The target is an antibiotic biosynthesis monooxygenase from Actinomycetota, possibly a single domain of it.

Target sequence: MATSLYARIHARPGHEQAVANLLATLAPAVQSEPGNLAFEPWRETDSAGTFFVYEVYADDEAFAAHLAAPHCEEFNTALAEHVTGGKSELTTLDALLETA

Starting nanobody, numbered sequentially along its chain: QVQLVESGGGSVQAGGSLRLSCAASGVTSSLDIMGWFRQAPGKQREFVAAIVPASGKPYYADSVKGRFTITRDNAKNTMYLQMDSLKPEDTAVYYCNAKEIRRGRDYYEYWGQGTQVTVSS

Co-folded model of the target and the binder:
């Protein structure tokens, strides 16, 4: 069963470009994970400091592998000083359509 | 309610070895990721190693690959970090970390209180 989620990231004022740069570095590394099926970062049109990432992993083990990966741990450590709350906020999703 | 307790820290000469242990208690479900971080004085905490208990797959920071080995005893909820070929730059407080992934919310993260590792040149 695929693990689907989104992340919300709230950059501190003046840290918007730092967060964008961290995400730009992270994305290719996550997309190269064997178990990653999607990693799609976005910035809100009307709020330059608000980022959204849609993510899909093949299963729960693939998501655990993602969280354990050095590139993910390094991103979360670097992110902390640039965001309100000190971390991204993750929310898991259930599919509304197509059940397997 | 999950508590992580580190042990095995100490002082050694460069080139020596130490083995850290982290015992988890109060676990009502499985821990999805266990790992080690370290923090030297005046520096940011940095990732050292992690293991995914379900697969047994380890991950290492580049700075410790080939020198450190992370393992887990599933029966005891205990994780180990074997540290070989230690260098003065490995001197830090080492923290045990664990993550518990839950549907519909962020993962829960737990930290130990840390154990000092000092490597003399």
């Amino acid at each position: 069963m695929a693990t689907s989620l989104y992340a919300r990231i709230h950059a501190r004022p003046g840290h918007e470009q730092a967060v964008a740069n961290l995400l730009a570095t992270l994305a290719p590394a996550v997309q190269s994970e064997p178990g990653n099926l999607a990693f799609e970062p976005w910035r809100e049109t009307d709020s330059a400091g608000t980022f959204f990432v849609y993510e899909v992993y093949a299963d729960d083990e693939a998501f655990a592998a993602h969280l354990a990966a050095p590139h993910c741990e390094e991103f979360n450590t670097a992110l902390a000083e640039h965001v309100t709350g000190g971390k991204s906020e993750l929310t898991t999703l259930d599919a509304l359509l197509e059940t397997a | 309610q999950v508590q992580l307790v580190e042990s095995g820290g100490g002082s050694v000469q460069a080139g020596g070895s130490l083995r850290l242990s982290c015992a988890a208690s109060g676990v009502t479900s499985s821990l999805d990721i266990m790992g080690w971080f370290r923090q030297a004085p005046g520096k940011q905490r940095e990732f050292v190693a992690a293991i995914v208990p379900a697969s047994g797959k380890p991950y290492y920071a580049d700075s410790v690959k080939g020198r450190f080995t992370i393992t887990r005893d599933n029966a005891k909820n205990t994780m180990y970090l074997q540290m070989d070929s230690l260098k003065p730059e490995d001197t830090a407080v080492y923290y045990c970390n664990a993550k518990e992934i839950r549907r519909g919310r962020d993962y829960y993260e737990y930290w130990g209180q840390g154990t000092q590792v000092t490597v003399s040149s």

All structures and binding outcomes described here were computed, and none was measured.

## Variant 1: Y59→L/I101→V

With Y59→L in CDR2 and I101→V in CDR3, predicted binding was far weaker than for the starting design. Y59 had rested against target A65, A68 and P70, and I101 against target F63, A64 and L67. The variant could not be placed reliably on the target. Both mutations shrank side chains that covered a nonpolar helical surface, but their effects could not be separated.

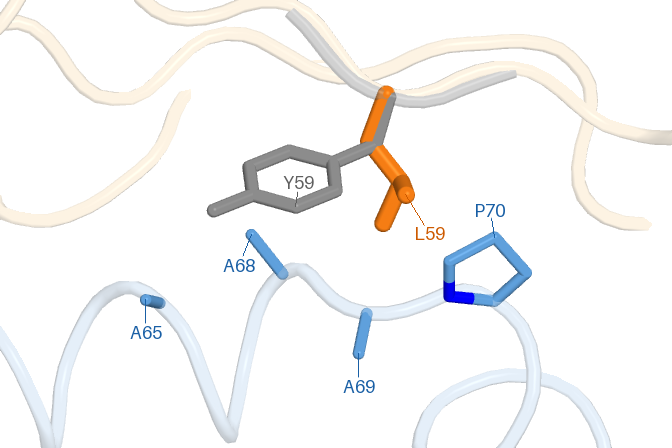
Y59→L laid onto the earlier design's pose near target A65, A68, A69 and P70, with the old side chain gray, the new one orange and target residues blue. These views use one predicted model apiece and draw its polar contacts as dashes; some don't hold up in repeat predictions, and the text doesn't count them.

## Variant 2: G104→S

G104→S in CDR3 left predicted binding about the same and was not kept. The glycine backbone had hydrogen-bonded to target T92, which serine only grazed. Binder R103 lost its salt bridge to target D94, while binder R105 gained one to target D60 and a hydrogen bond to target T3. These gains may have offset the losses.

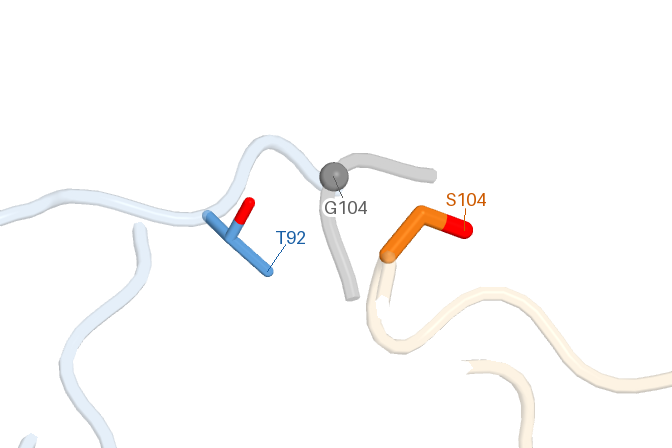
G104→S beside target T92.

## Variant 3: Y107→Q

The CDR3 mutation Y107→Q scored level with the starting design, which stayed in place. Tyrosine had lain against target L67 and L90, whereas glutamine only brushed those leucines and target K87. The aromatic ring therefore seemed dispensable.

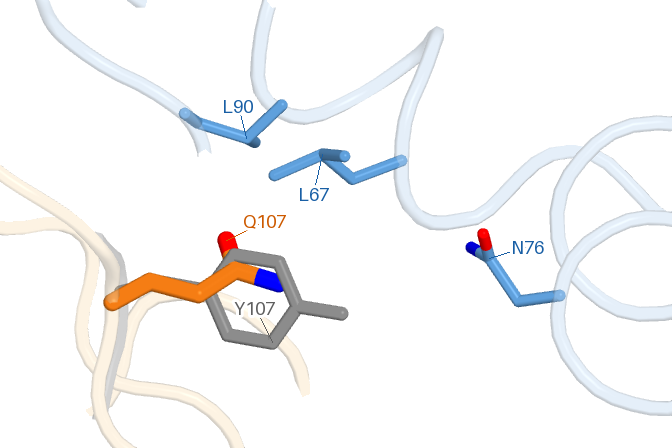
Y107→Q with target L67, N76 and L90.

## Variant 4: G104→P/Y107→S

G104→P/Y107→S was predicted to impair binding severely. G104 had hydrogen-bonded to target T92 and Y107 had covered target L67 and L90, but no dependable binding geometry emerged for the variant. Proline restricts the backbone and has no amide hydrogen, which may not suit position 104, although the serine could also have contributed.

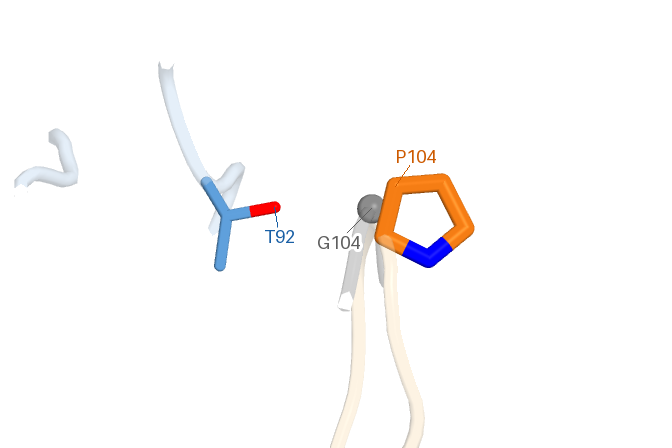
G104→P next to target T92.

## Variant 5: V52→I/K99→G

The pair V52→I/K99→G scored far below the starting design. V52 in CDR2 had touched target A64, and K99 in CDR3 had formed a salt bridge with target E73. The variant's position on the target was uncertain. Loss of the charge pair, a more flexible loop or crowding by isoleucine could each have been responsible.

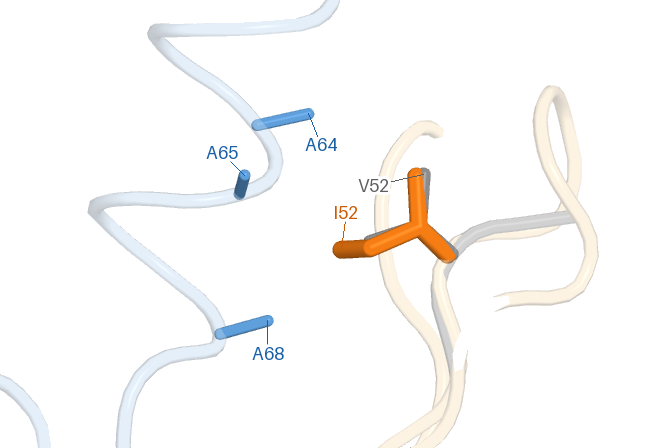
V52→I laid onto the earlier design's pose, near target A64, A65 and A68.

## Variant 6: D106→N

Predicted binding was stronger with D106→N in CDR3, and this became the best design so far. Aspartate had formed a salt bridge with target K87, side-chain contact with target L90 and a backbone-to-backbone hydrogen bond with that leucine. Asparagine gave up the salt bridge and leaned against target E89. It kept the backbone pairing and added a hydrogen bond to the L90 backbone. A neutral amide may have sat more comfortably beside this acidic stretch of strand.

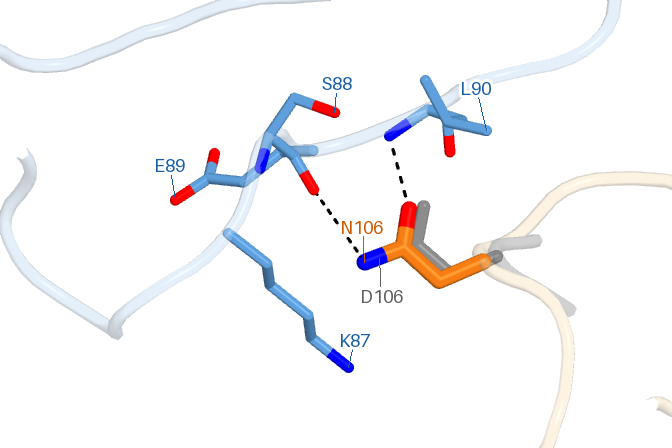
D106→N alongside target K87, S88, E89 and L90.

## Variant 7: K57→R

K57→R in CDR2 made no appreciable difference to predicted binding and was set aside. Neither side chain held a lasting contact with the target, and the positive charge was preserved.

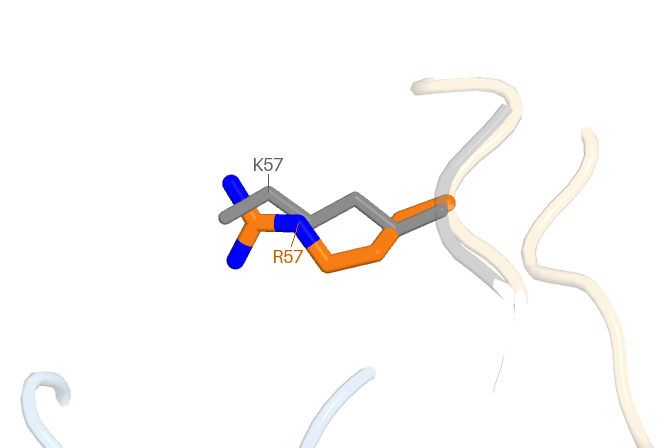
K57→R, with no target residue close enough to be drawn.

## Variant 8: R103→F/Y107→N

For R103→F/Y107→N, predicted binding was much weaker than for the best design so far. R103 in CDR3 had paired with target D94, and Y107 had contacted target L67 and L90. No trustworthy complex was obtained. Phenylalanine cannot form a salt bridge and asparagine offers little nonpolar surface, so either could have mattered.

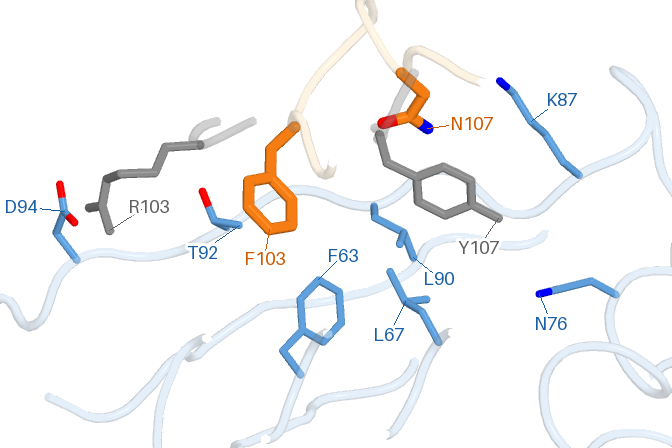
R103→F/Y107→N laid onto the earlier design's pose, among target F63, L67, N76, K87, L90, T92 and D94.

## Variant 9: R103→I

On its own, R103→I scored far below the best design so far. The salt bridge to target D94 disappeared, leaving only a glancing contact with target T92. A branched hydrocarbon was probably a poor match for this polar patch. The bridge had been lost without penalty in variant 2, but there a neighboring arginine had found another acidic partner.

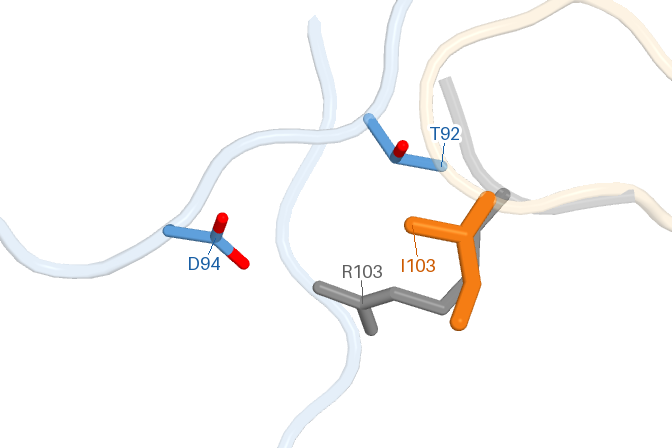
R103→I near target T92 and D94.

## Variant 10: R103→K/G104→E

R103→K/G104→E was predicted to impair binding. Although still positive, K103 did not retain the salt bridge to target D94, and it made a backbone hydrogen bond to target T92. E104 lost glycine's bond to T92 and found no steady partner. Binder N106 also lost its backbone pairing with target L90, suggesting that the two mutations together had shifted the loop along the strand.

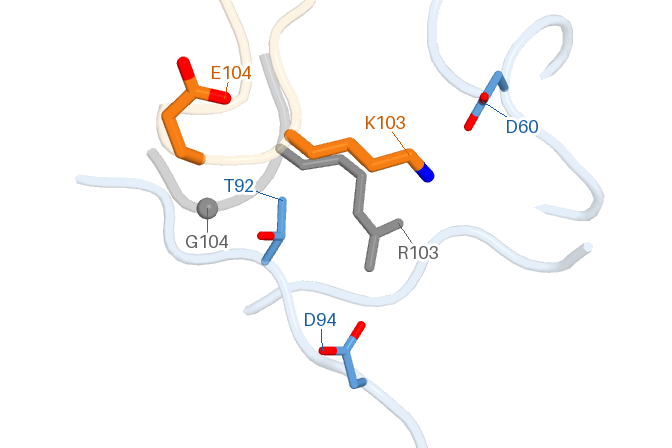
R103→K/G104→E with target D60, T92 and D94.

## Variant 11: I33→L

Predicted binding became far weaker with I33→L in CDR1. Isoleucine had touched target A64, L67 and A68, and leucine no longer reached A64. Binder Y59 also lost target P70, and binder I101 lost target A64. Leucine is the same size but branches one carbon farther from the backbone, a shape that may have unsettled the neighboring side chains.

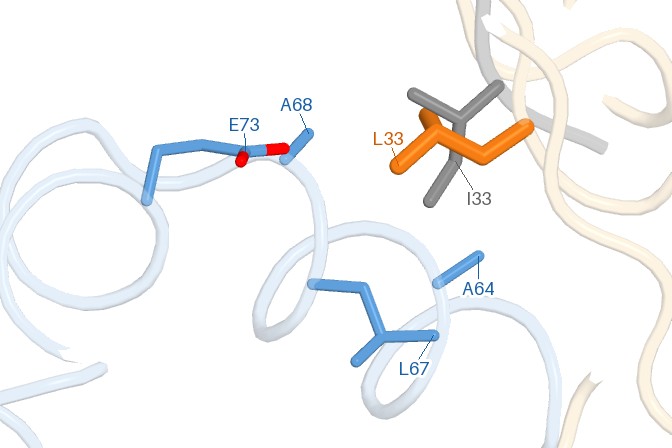
I33→L facing target A64, L67, A68 and E73.

## Variant 12: Y108→L

Y108→L in CDR3 scored above the best design so far and took its place, carrying D106→N forward. Neither tyrosine nor leucine made a persistent contact with the target, so the contacts did not explain the gain. An effect on loop shape was one possibility.

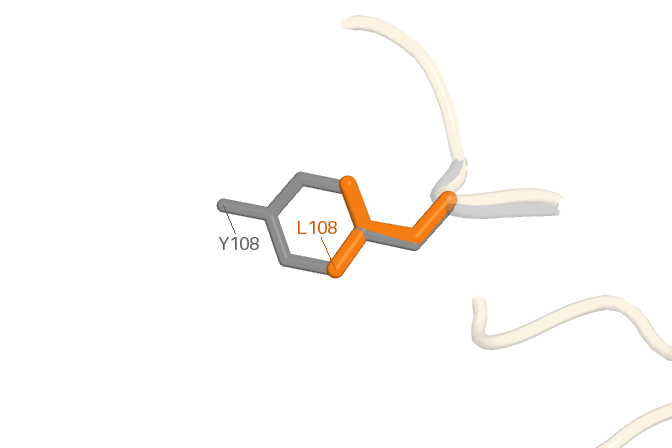
Y108→L, with no target residue near enough to appear.

## Variant 13: I101→N

I101→N was predicted to impair binding greatly. Isoleucine had spanned target F63, A64 and L67, while asparagine touched only F63. A polar amide probably could not replace the hydrocarbon surface that fitted this hydrophobic patch.

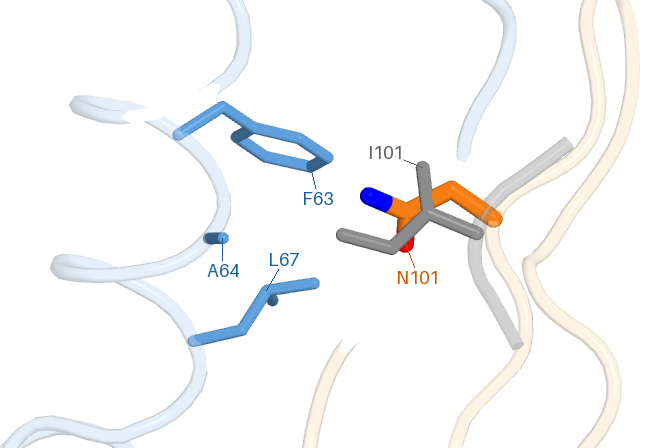
I101→N against target F63, A64 and L67.

## Variant 14: I101→V

Tested alone, I101→V gave weaker predicted binding. Valine kept target F63 but lost A64 and L67. It is nonpolar and branched like isoleucine but one carbon shorter, so reach appeared to matter as well as hydrophobicity.

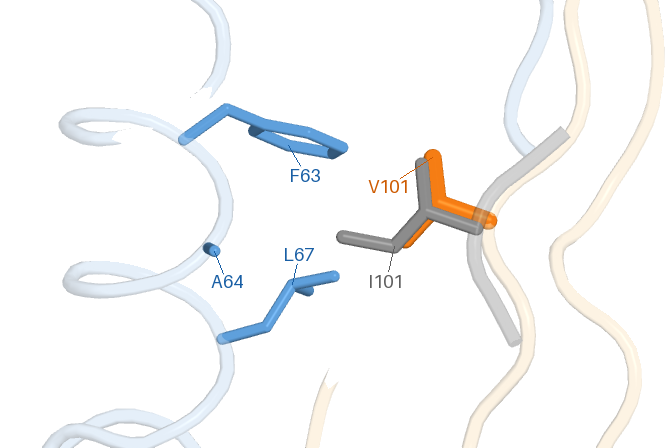
I101→V beside target F63, A64 and L67.

## Variant 15: N106→D

The reversion N106→D scored about the same as the best design so far, and asparagine stayed. Aspartate preserved the hydrogen bonding to the backbone of target L90, lost the contact with target E89 and did not recover the salt bridge to target K87. The advantage seen in variant 6 thus did not recur with L108 present. Holding the strand backbone may have mattered more than the charge at 106.

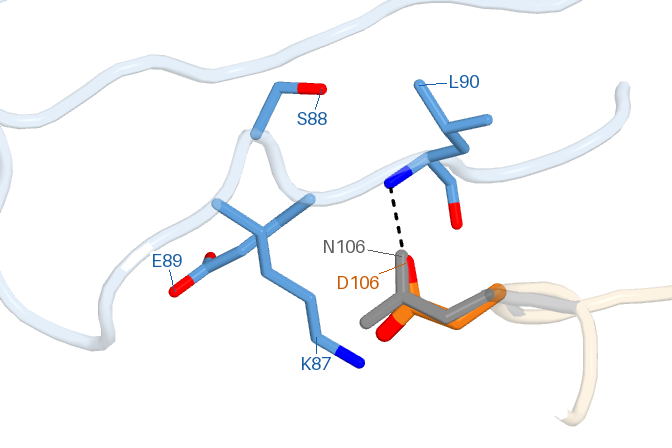
N106→D along target K87, S88, E89 and L90.

## Variant 16: G104→Y/Y107→F

With G104→Y/Y107→F, predicted binding was far weaker. Glycine had been hydrogen-bonded to target T92, including a backbone-to-backbone bond, whereas Y104 made only marginal contact there. F107 kept target L67 but lost L90. A bulky residue at 104 may have disrupted the strand pairing, though neither mutation was tested alone.

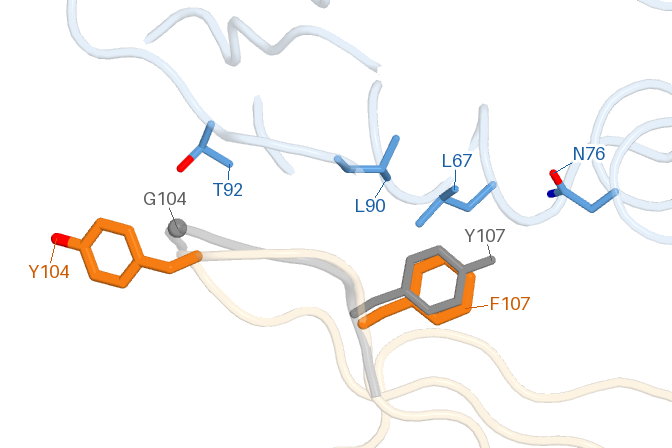
G104→Y/Y107→F with target L67, N76, L90 and T92.

## Variant 17: I101→T

I101→T scored below the best design so far. Like valine and asparagine, threonine retained target F63 and lost A64 and L67. The larger penalty for asparagine suggested that a branch close to the backbone preserved part of the fit, though only isoleucine covered the whole patch.

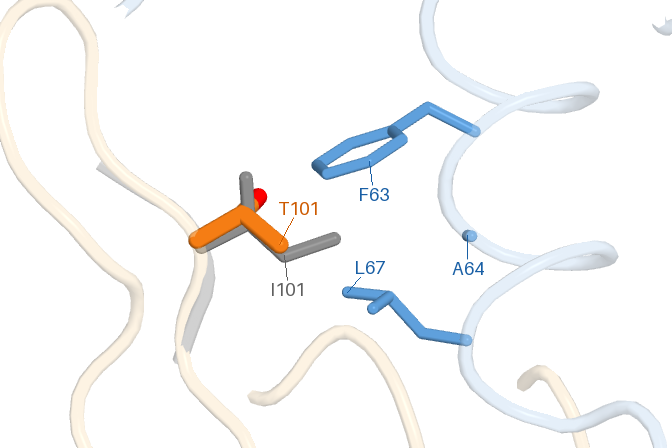
I101→T near target F63, A64 and L67.

## Variant 18: I33→V/Y107→P

I33→V/Y107→P was predicted to improve binding and became the best design so far. V33 kept target A64 and A68 but released L67, while P107 kept target L67 and released L90. Binder N106 traded its contact with target E89 for a hydrogen bond to the backbone of target S88. Valine shares isoleucine's branching next to the backbone, which leucine lacks, and proline may have stiffened CDR3 in a useful shape. The gain could not be assigned to either alone.

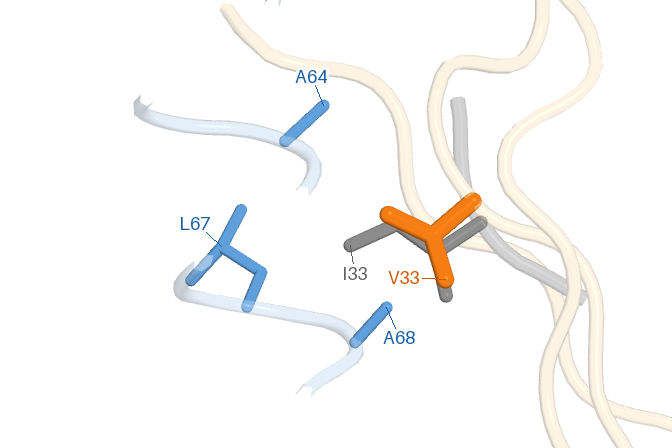
I33→V facing target A64, L67 and A68.

## Variant 19: P107→K

P107→K scored far below the best design so far and was dropped. Lysine still touched target L67, but binder N106 lost its hydrogen bond to the backbone of target S88. Proline may have been holding its neighbor in position, or the new positive charge may have been unfavorable beside the leucine.

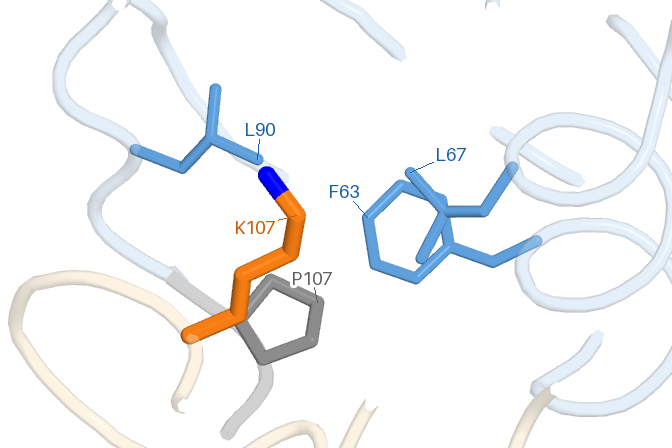
P107→K with target F63, L67 and L90.

## The resulting design and what the target favors

The best design overall was variant 18, carrying I33→V/D106→N/Y107→P/Y108→L. Its predicted binding was far stronger than that of the starting nanobody, and its interface was modelled with confidence.

Final sequence: QVQLVESGGGSVQAGGSLRLSCAASGVTSSLDVMGWFRQAPGKQREFVAAIVPASGKPYYADSVKGRFTITRDNAKNTMYLQMDSLKPEDTAVYYCNAKEIRRGRNPLEYWGQGTQVTVSS

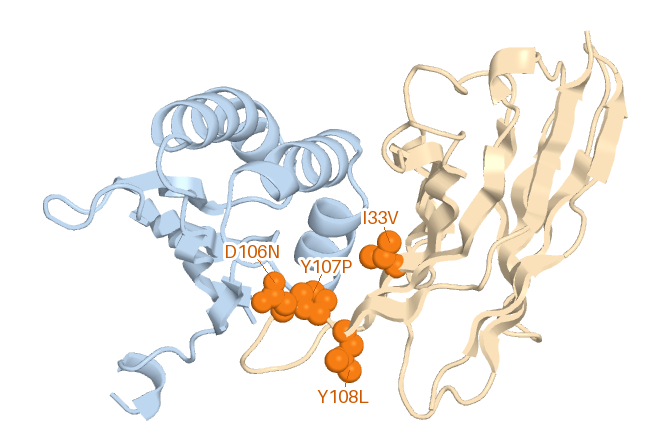
The whole final complex, with the target pale blue, the binder pale orange and the side chains that differ from the start as orange spheres.

The predictions favored closely fitted nonpolar side chains over the target's helical surface from F63 to P70. Binder position 101 did best with isoleucine, reaching target F63, A64 and L67. Position 33 accepted isoleucine or, alongside P107, valine against target A64 and A68. Binder A50, V52 and Y59 completed this patch, with framework F37 and F47 meeting target E73 and framework Q44 meeting target T77, though none of these was mutated alone.

Along the target's strand, the predictions favored backbone hydrogen bonding: glycine at binder 104 against target T92, and asparagine at 106 against target S88 and L90, with aspartate comparable when last tested. The favored design also paired binder R103 with target D94 and binder K99 with target E73, although lysine's own contribution was never isolated. It had proline at 107 against target L67, and leucine at 108 for reasons the contacts did not reveal.

The predictions argued against leucine at binder position 33, shorter or polar residues at 101, isoleucine at 103 and lysine in place of P107. Proline, glutamate and tyrosine at 104 also warranted caution, though each was tested only with a second mutation.